The starting design is an antibody Fv, made of paired heavy-chain and light-chain variable domains, and it has no well-defined position on its target, protein GrpE from the Cyanobacteriota/Melainabacteria group. All structures and binding effects described here are computed predictions, not measurements.

Target sequence: MSKKKKQSSQVAQGENSTLAQENSSAGEEKIDPLKEQLEEQNNKYLRVLADFDNFKKRSATDRQQFTHFANQSLITELLPVLDGFGRALEAAKESRDICEGLSLIKKQFESIFTKHGVKEVEALGKPYDANFHQAMAQKEADGPEGIVLEEMLKGYTLNDRLIRPAMVIVSKKLEAQNSKS

Starting design: VH: QVQLVQSGAEVKETGESLNISCKVSGNNFDYIFISWVRQMPGNGLEWMGRINFDTGKTNYRPSFQGHVTISADKSTSTAYLQWRSLKASDTAMYYCAREDVSAVDDNEPVEDRIIWGQGTMVTVSS VL: EIVMTQSPLTLPVTPGAPASISCRSSQSVVGFLGLSKLDWYLQKPGQSPQLLIYLASNRASGVPDRFSGSGSGTDFTLKISRVEAEDVGVYYCMQSLKGLDFGQGTRLEIK

Computed backbone of the complex, before any changes:
């Protein structure tokens, strides 16, 4: 069913060539320039359509990016407040009631962050990952090297974008003076 | 998830020492207290004291101070109640209770903020 | 340290009838965030205490809705709208603000 349109296009192109040869006057140049102008306008039209489609795709992508990350600066500035709960809990650890209250407030704070797409970076006990962790030091330990031994500061992502790396201490192999080699 | 498993029943004589245990499952002991509760035969529940599992600090009800020792071992995840010299009046059921002050949901603490062990019956004869 | 006083200490109830248990503390059991640190337990013979109500008014999972708790500060009430045979046991109120202190217990009995 769709093949009829292609044959019409080829026939029109061939007939234009024949008509141009039969007209021995300036009329052939007028016909040829008009066909050339039509093809040029059609090419411009197709390019505008492609540009519009690309603009639509970019606009949709930009809107999604804005929706996901509009609050990044605010969330990043709030991270020290969240870190402060850890210090507050430590200072109040012998008062069961104060700790329970602080834990509730901290959990409400974290719940708001989770609702807006904030997630903790996994660090403790995991392999070091330069995409999410920042190594502050290395420490000799039994077991495989390159494992996170301590987490000095929690890292966070916002909708899978890293907004703060986890600050970690990473294992290295024990090196005895006369290694058992 | 969290479970408390206490040591088995004990039959002892007056003047003997005793150490009963309460094993706490789980890996995070921050903000955990372990309390011990006595229930003498035919009587109600009586709080004896508690230990902060993280710091090792103990608090005792004054009537139990000096009679028992509460301790904890983080490496084995176990809390202990110890007597140096048992009395006949120490015949009772002893419960441990885990108090988790970080066990919260959105807006309020969850129902399992305090979880009980199964109890250890201690019988002391003269 | 906080004296918890329950009444009555023995409560005989006809099956299907309502029951009410009072608990009064010698001082406020209101914590840092304004929550009443008052729990209700049921202890059946030979068993550990079972949580019924936590923080004055919240039912624990699996507890029938015929159980309800109310009150704040120093005065608390546990109500059972229709007592059933399975409700027999000793009911304790417990404060958890400063240590754990228990009421004397209320023995619920079916007539």
């Amino acid at each position: 069913m769709s093949k009829k349109k292609k044959q019409s296009s080829q026939v029109a192109q061939g007939e234009n060539s024949t008509l141009a040869q039969e007209n021995s006057s300036a009329g052939e140049e007028k016909i040829d320039p008009l066909k050339e102008q039509l093809e040029e306008q059609n090419n411009k039209y197709l390019r505008v359509l492609a540009d519009f489609d690309n603009f639509k795709k970019r606009s949709a992508t930009d809107r999604q990016q804005f929706t996901h990350f509009a609050n990044q600066s605010l969330i990043t500035e709030l991270l020290p407040v969240l870190d402060g709960f850890g210090r507050a809990l430590e200072a109040a650890k012998e008062s069961r009631d104060i700790c329970e209250g602080l834990s509730l407030i901290k959990k409400q704070f974290e719940s708001i962050f989770t609702k807006h797409g904030v997630k903790e970076v996994e660090a403790l006990g995991k392999p070091y990952d330069a995409n999410f962790h920042q190594a502050m030091a290395q420490k000799e330990a039994d077991g495989p090297e390159g494992i996170v031994l301590e987490e000095m500061l929690k890292g966070y992502t916002l909708n899978d974008r890293l907004i703060r790396p986890a600050m970690v201490i990473v294992s290295k192999k024990l090196e005895a003076q006369n290694s058992k080699s | 998830q969290v479970q408390l498993v206490q040591s088995g029943a004990e039959v002892k004589e007056t003047g003997e020492s005793l150490n009963i245990s309460c094993k706490v499952s789980g890996n995070n002991f921050d903000y955990i207290f372990i309390s011990w509760v006595r229930q003498m035969p035919g009587n109600g529940l009586e709080w004896m004291g508690r230990i902060n599992f993280d710091t090792g600090k103990t608090n005792y009800r004054p009537s139990f101070q000096g009679h028992v020792t509460i301790s904890a071992d983080k490496s084995t995840s176990t809390a202990y109640l110890q007597w140096r010299s048992l009395k006949a009046s120490d015949t009772a059921m002893y419960y441990c209770a885990r108090e988790d002050v970080s066990a919260v949901d959105d807006n309020e603490p969850v129902e399992d903020r305090i979880i009980w062990g199964q109890g250890t019956m201690v019988t002391v004869s003269s | 340290e906080i004296v918890m006083t329950q009444s009555p200490l023995t409560l005989p109830v006809t099956p299907g009838a309502p029951a009410s248990i009072s608990c009064r503390s010698s001082q406020s059991v209101v914590g840092f965030l304004g929550l009443s640190k008052l729990d209700w337990y049921l202890q059946k013979p030979g068993q550990s205490p079972q949580l019924l109500i936590y923080l004055a008014s919240n039912r624990a999972s699996g507890v029938p809705d015929r159980f309800s708790g109310s009150g704040s500060g120093t005065d608390f009430t546990l109500k059972i709208s229709r007592v059933e045979a399975e409700d027999v046991g000793v009911y304790y109120c417990m404060q958890s603000l400063k240590g754990l202190d228990f009421g004397q217990g209320t023995r619920l009995e079916i007539k």

Residues are numbered sequentially along each chain, not by an antibody scheme. Each candidate is made from, and compared with, the reference, which is the best design so far.

The first candidate carries heavy-chain p.Phe33Tyr, adding a hydroxyl to an aromatic ring in CDR-H1. With the starting design's placement uncertain, Phe33 has no assignable contacts. Predicted binding is essentially unchanged. The Fv still finds no definite position, and the starting design remains the reference.

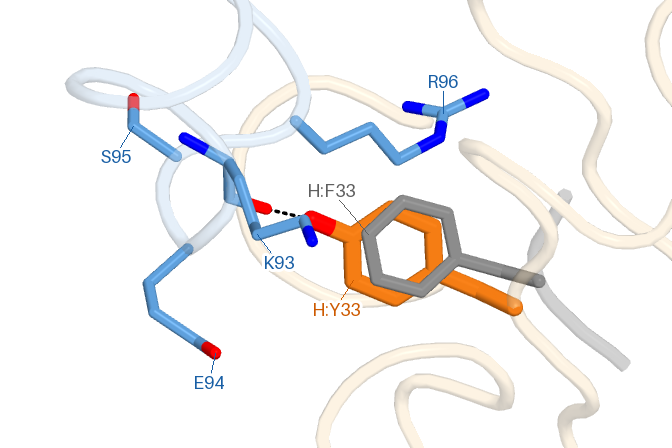
Heavy-chain p.Phe33Tyr with target Lys93, Glu94, Ser95 and Arg96, showing the old side chain in gray, the new one in orange and target residues in blue. Each close-up shows one of several predicted models, with close polar atoms joined by dashes; the text follows the consensus of the predictions, so the two can differ.

Heavy-chain p.Ser102Leu + p.Arg113Glu adds a hydrophobic side chain and reverses a charge in CDR-H3, where neither old residue has a reliable partner. This candidate performs about like the reference in silico and is not kept. Its placement is also unresolved, so no contacts can be read for either mutation.

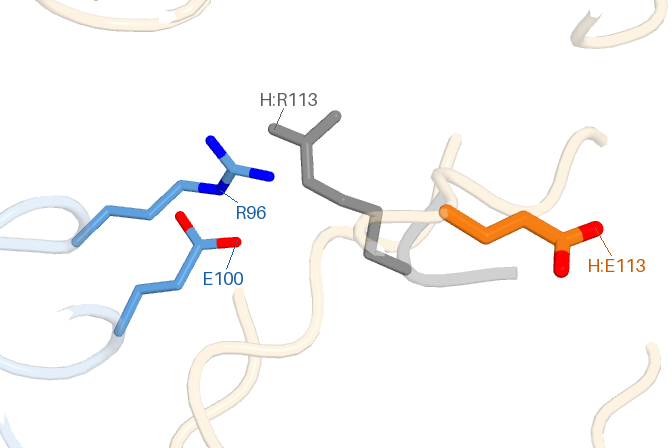
Heavy-chain p.Arg113Glu with target Arg96 and Glu100.

Heavy-chain p.Arg113Tyr replaces the same arginine, still without defined contacts, with a neutral aromatic residue. Predicted binding is improved, and this becomes the reference. The Fv now has a defined position, with Tyr113 hydrogen bonding to target Arg96 and Glu100 and resting against Glu100. Replacing a positive charge near target Arg96 with an uncharged packing surface plausibly helps.

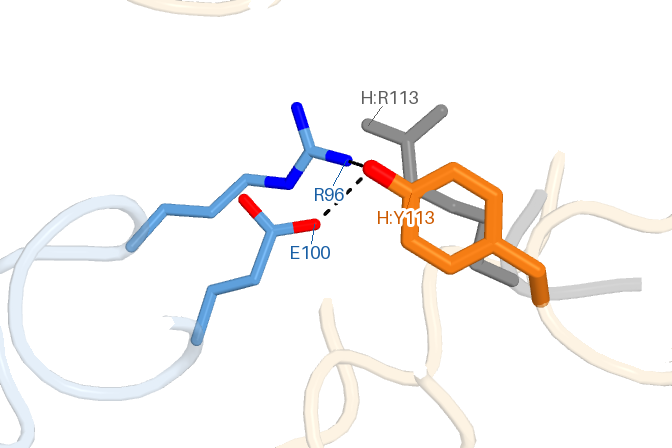
Heavy-chain p.Arg113Tyr with target Arg96 and Glu100.

Light-chain p.Leu33Arg + p.Leu35Asn changes two CDR-L1 leucines. Leu33 lies against target Gly101 and Ile105, and Leu35 against target Leu104. The candidate is a much poorer predicted binder and is dropped. It no longer docks reliably, probably because charged and polar groups are a poor match for this nonpolar helix face, though the two mutations' effects cannot be separated.

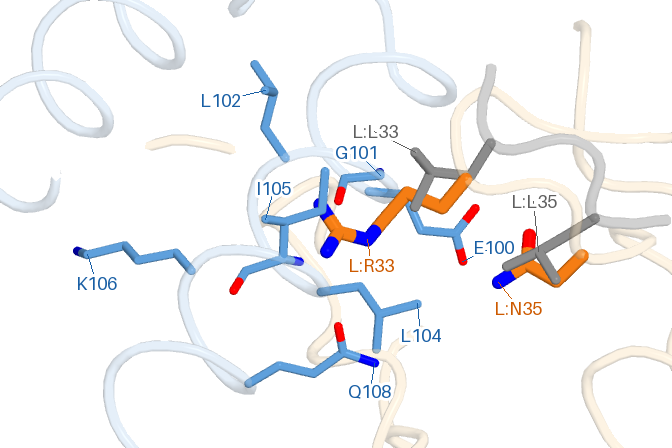
Light-chain p.Leu33Arg + p.Leu35Asn laid onto the reference pose, with target residues including Gly101, Leu104 and Ile105.

Heavy-chain p.Tyr113Val puts a small branched side chain in place of the tyrosine that hydrogen bonds to target Arg96 and Glu100. Predicted affinity stays about level, and Tyr113 is retained. Valine only grazes those residues, but contacts appear elsewhere: heavy-chain Tyr31 with target Lys93, heavy-chain Phe33 with target Glu94, and light-chain Lys37 with target Asp97. These may compensate, and the tyrosine's hydrogen bonds appear dispensable.

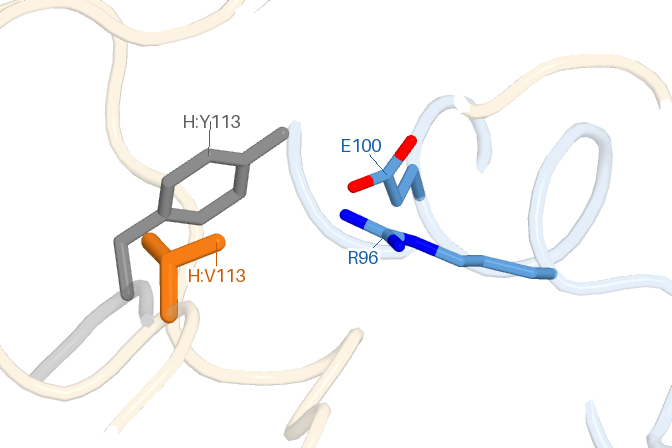
Heavy-chain p.Tyr113Val with target Arg96 and Glu100.

Light-chain p.Leu33Gln exchanges the leucine on target Gly101 and Ile105 for a polar amide. The candidate is predicted to bind worse, and Leu33 stays. The Fv's placement becomes uncertain. This single mutation suggests that the position needs nonpolar character, which suits the flat helix surface left by a glycine beside an isoleucine.

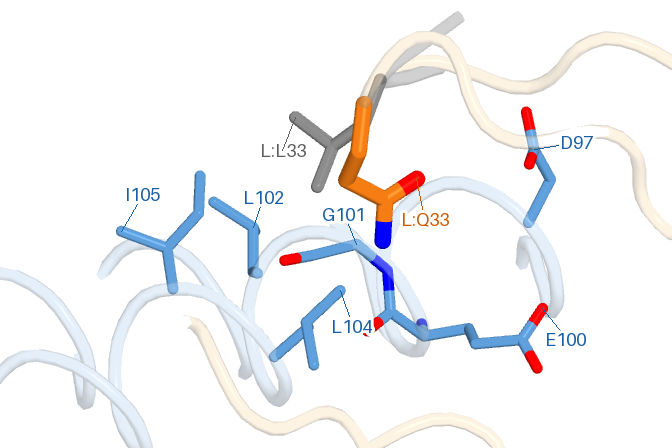
Light-chain p.Leu33Gln laid onto the reference pose, with target residues including Gly101, Leu102, Leu104 and Ile105.

In CDR-H3, heavy-chain p.Val101Asn alters a valine nestled against target Arg96, Cys99 and Glu100. Predicted affinity decreases sharply, and the mutation is discarded. No dependable pose remains. Asparagine is close to valine in size, so the likely problem is burying an amide without suitable hydrogen-bond partners.

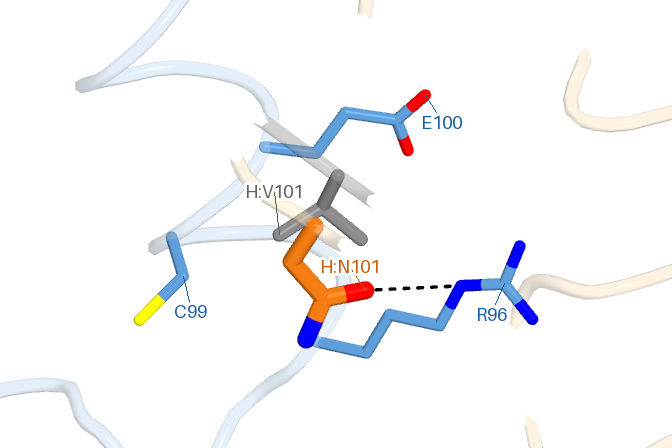
Heavy-chain p.Val101Asn with target Arg96, Cys99 and Glu100.

Heavy-chain p.Arg50Glu reverses a positive CDR-H2 charge that sits close to the likewise positive target Arg96. Predicted binding is about the same, so the reference keeps Arg50. Glu50 forms a salt bridge with target Arg96, and heavy-chain Tyr31 gains contact with target Lys93. However, heavy-chain Tyr113 loses its hydrogen bond to target Arg96 and its packing against target Glu100, so gains and losses may cancel.

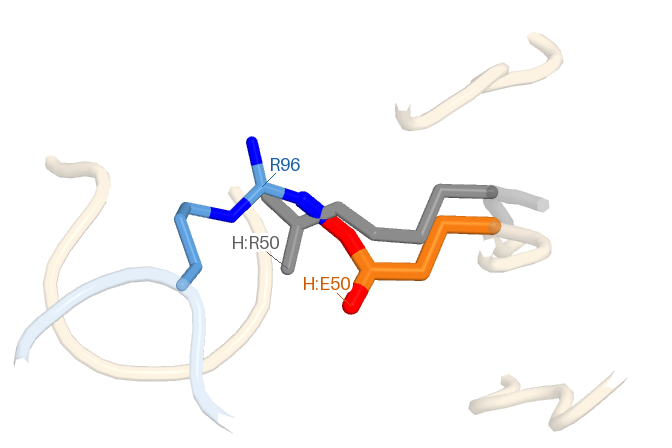
Heavy-chain p.Arg50Glu with target Arg96.

Light-chain p.Lys37His replaces a CDR-L1 lysine that makes salt bridges with target Asp97 and Glu100. This candidate underperforms in silico and is set aside. It lacks a clear binding position. Histidine is shorter and mostly uncharged at neutral pH, so it probably cannot pair with the acidic side chains as lysine does.

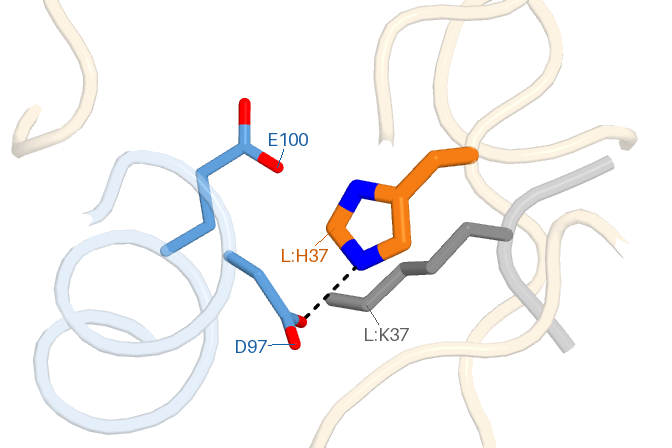
Light-chain p.Lys37His with target Asp97 and Glu100.

Heavy-chain p.Asp105Asn neutralizes a CDR-H3 aspartate that lies against target Lys107. Predicted binding is effectively unchanged, and the reference stands. Asn105 merely brushes target Leu104. The aspartate's contact is packing rather than a salt bridge, which may be why its charge matters little.

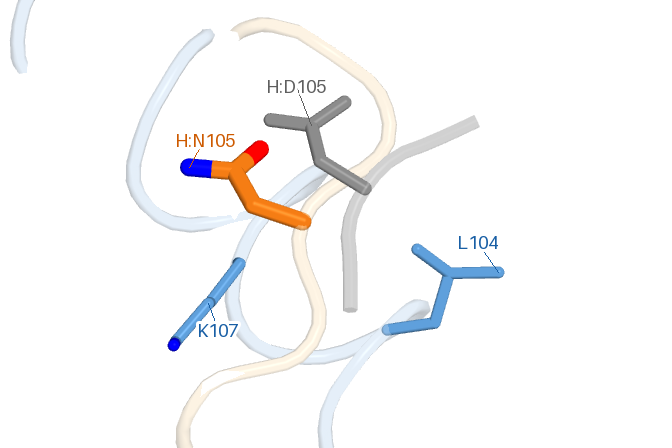
Heavy-chain p.Asp105Asn with target Leu104 and Lys107.

The next candidate is heavy-chain p.Thr55Ile + light-chain p.Leu35Phe. Thr55, in CDR-H2, touches the target loop at Lys93 and Glu94 and hydrogen bonds to Glu94, while Leu35 meets target Leu104. Predicted binding is greatly reduced, and neither mutation is kept. The Fv loses its defined placement. Isoleucine lacks threonine's hydroxyl, and phenylalanine may be too bulky beside the helix; either or both could be responsible.

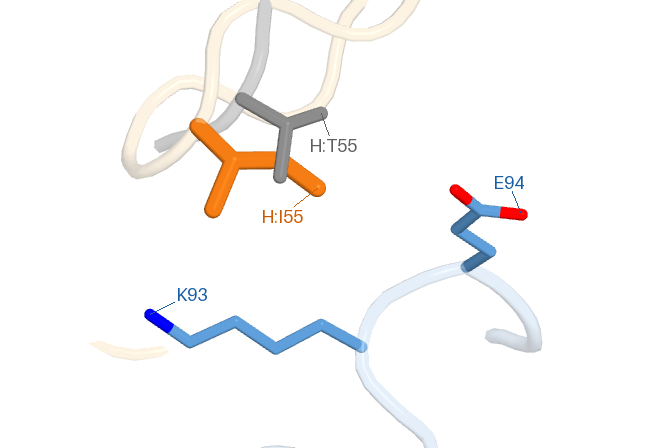
Heavy-chain p.Thr55Ile with target Lys93 and Glu94.

Heavy-chain p.Arg50Lys keeps the positive charge near target Arg96 but swaps a flat guanidinium group for an amine. The candidate is predicted to bind far worse and is rejected. It has no reliable pose, and the contacts do not explain why. Since glutamate is tolerated here and lysine is not, conserving the charge is evidently no safeguard.

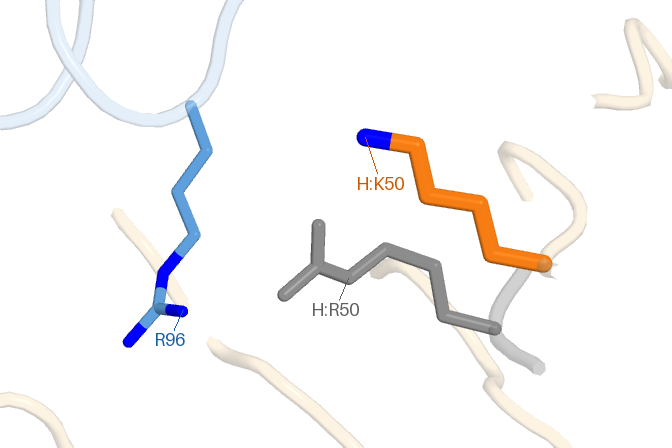
Heavy-chain p.Arg50Lys with target Arg96.

Heavy-chain p.Tyr31Lys + p.Tyr113Arg turns two tyrosines into basic residues. Tyr31, in CDR-H1, rests on target Leu89 and Cys99, and Tyr113 hydrogen bonds to target Arg96 and Glu100. Predicted affinity decreases, so both tyrosines stay. Lys31 makes no lasting target contact, and Arg113 scarcely reaches target Arg96.

Contacts also shift along CDR-H3. Heavy-chain Ser102 and Ala103 lose their backbone hydrogen bonds to target Lys107, heavy-chain Val104 trades target Glu100 for Lys107, and heavy-chain Asn107 meets target Gln108. Lost aromatic packing is a plausible cause, but restoring the starting Arg113 could account for the decline by itself.

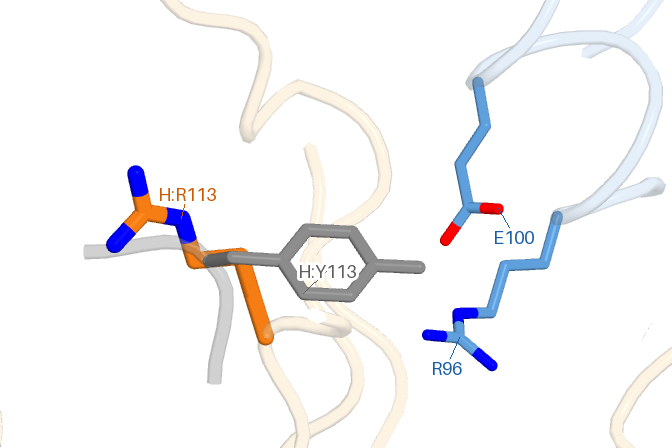
Heavy-chain p.Tyr113Arg with target Arg96 and Glu100.

Heavy-chain p.Tyr113Ser keeps a hydroxyl but removes the ring that reaches toward target Arg96 and Glu100. This is a poorer predicted binder and is not carried forward. Its position on the target is unsettled. Given that valine is tolerated, position 113 seems to need some nonpolar bulk more than a hydroxyl.

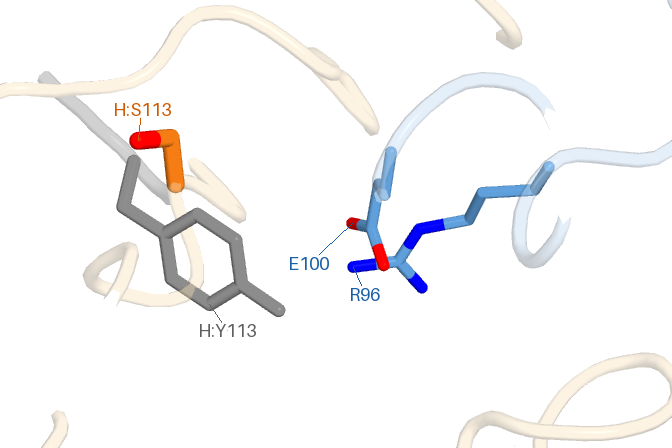
Heavy-chain p.Tyr113Ser with target Arg96 and Glu100.

Heavy-chain p.Val101Leu lengthens the side chain that contacts target Arg96, Cys99 and Glu100. The candidate outperforms the reference in silico and replaces it. Leu101 lies against target Arg96 and Cys99, and its backbone hydrogen bonds to that of target Glu100. Heavy-chain Tyr31 now touches target Lys93, while heavy-chain Phe33 and Asn52 touch target Glu94. Leucine probably fills the site more fully while keeping the hydrophobicity that asparagine lacks.

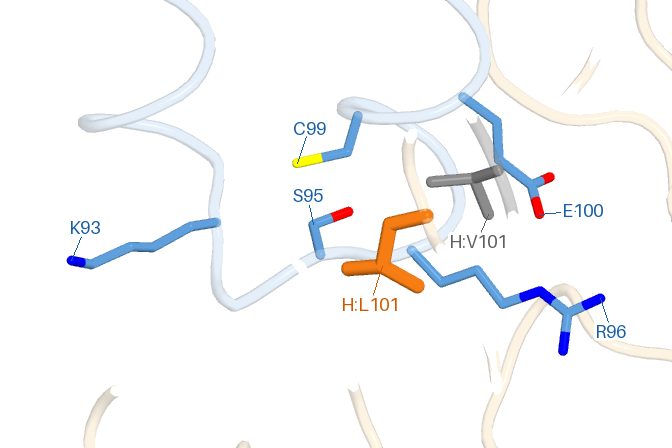
Heavy-chain p.Val101Leu with target Lys93, Ser95, Arg96, Cys99 and Glu100.

Heavy-chain p.Glu111Thr removes a negative charge from a CDR-H3 position with no persistent target contact. Predicted affinity decreases steeply, and Glu111 is retained. Thr111 has no persistent contact either, so the interface offers no direct explanation. An effect on the loop's shape is possible.

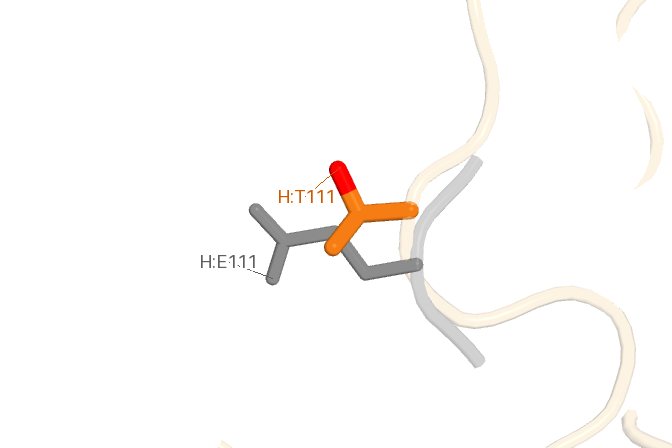
Heavy-chain p.Glu111Thr, with no target residue near enough to draw.

Heavy-chain p.Ser102Leu + light-chain p.Ser96Thr enlarges two serines. Ser102 makes a backbone hydrogen bond to target Lys107, and Ser96, in CDR-L3, touches target Arg96. Predicted affinity increases, and the candidate becomes the reference. Leu102 keeps that backbone bond, adds one to target Ser103 and presses against target Leu89 and Ser103. Thr96 still touches target Arg96, while heavy-chain Tyr113 loses its hydrogen bond and packing with target Glu100.

The added hydrophobic contact may contribute, but neither mutation is tested alone. The same leucine gives no predicted gain alongside heavy-chain p.Arg113Glu in the starting design, so any benefit may depend on its surroundings.

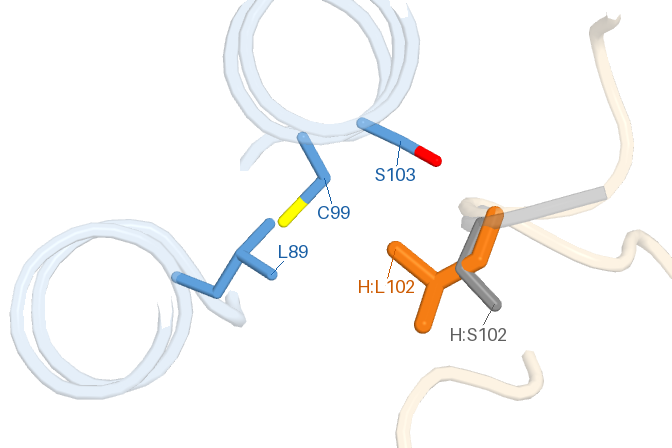
Heavy-chain p.Ser102Leu with target Leu89, Cys99 and Ser103.

The best design overall carries heavy-chain p.Val101Leu + p.Ser102Leu + p.Arg113Tyr and light-chain p.Ser96Thr. It is a far better predicted binder than the starting design, and its interface is modelled with moderate confidence.

Final design: VH: QVQLVQSGAEVKETGESLNISCKVSGNNFDYIFISWVRQMPGNGLEWMGRINFDTGKTNYRPSFQGHVTISADKSTSTAYLQWRSLKASDTAMYYCAREDLLAVDDNEPVEDYIIWGQGTMVTVSS VL: EIVMTQSPLTLPVTPGAPASISCRSSQSVVGFLGLSKLDWYLQKPGQSPQLLIYLASNRASGVPDRFSGSGSGTDFTLKISRVEAEDVGVYYCMQTLKGLDFGQGTRLEIK

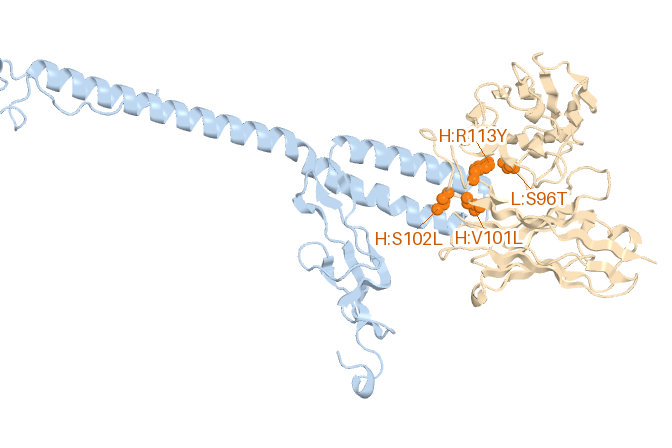
The whole final complex, with the target in pale blue, the binder in pale orange and side chains that differ from the start as orange spheres.

The predictions favor a binder that covers target Leu89 to Gln108, matching its nonpolar surface with hydrophobic side chains. Heavy-chain Leu101, Leu102 and Tyr31 together cover target Leu89 and Cys99. Light-chain Phe32 and Leu33 cover target Ile98, Gly101, Leu102 and Ile105. Heavy-chain position 113 does best with an uncharged residue of some nonpolar bulk, either tyrosine or valine.

Around this packing, the favored design supplies complementary polar groups. Heavy-chain Glu99 and light-chain Asp39, neither of them varied, form salt bridges with target Arg96, and light-chain Lys37 pairs with target Asp97 and Glu100. Heavy-chain Asn52 and Thr55 hydrogen bond to target Glu94, while the CDR-H3 backbone holds target Ser103 and Lys107.

The predictions argue against polar replacements at heavy-chain 101 or light-chain 33, serine or arginine at heavy-chain 113, and histidine in place of light-chain Lys37. They also disfavor heavy-chain p.Arg50Lys and p.Glu111Thr, so neither a conservative substitution nor a position without target contacts should be assumed harmless.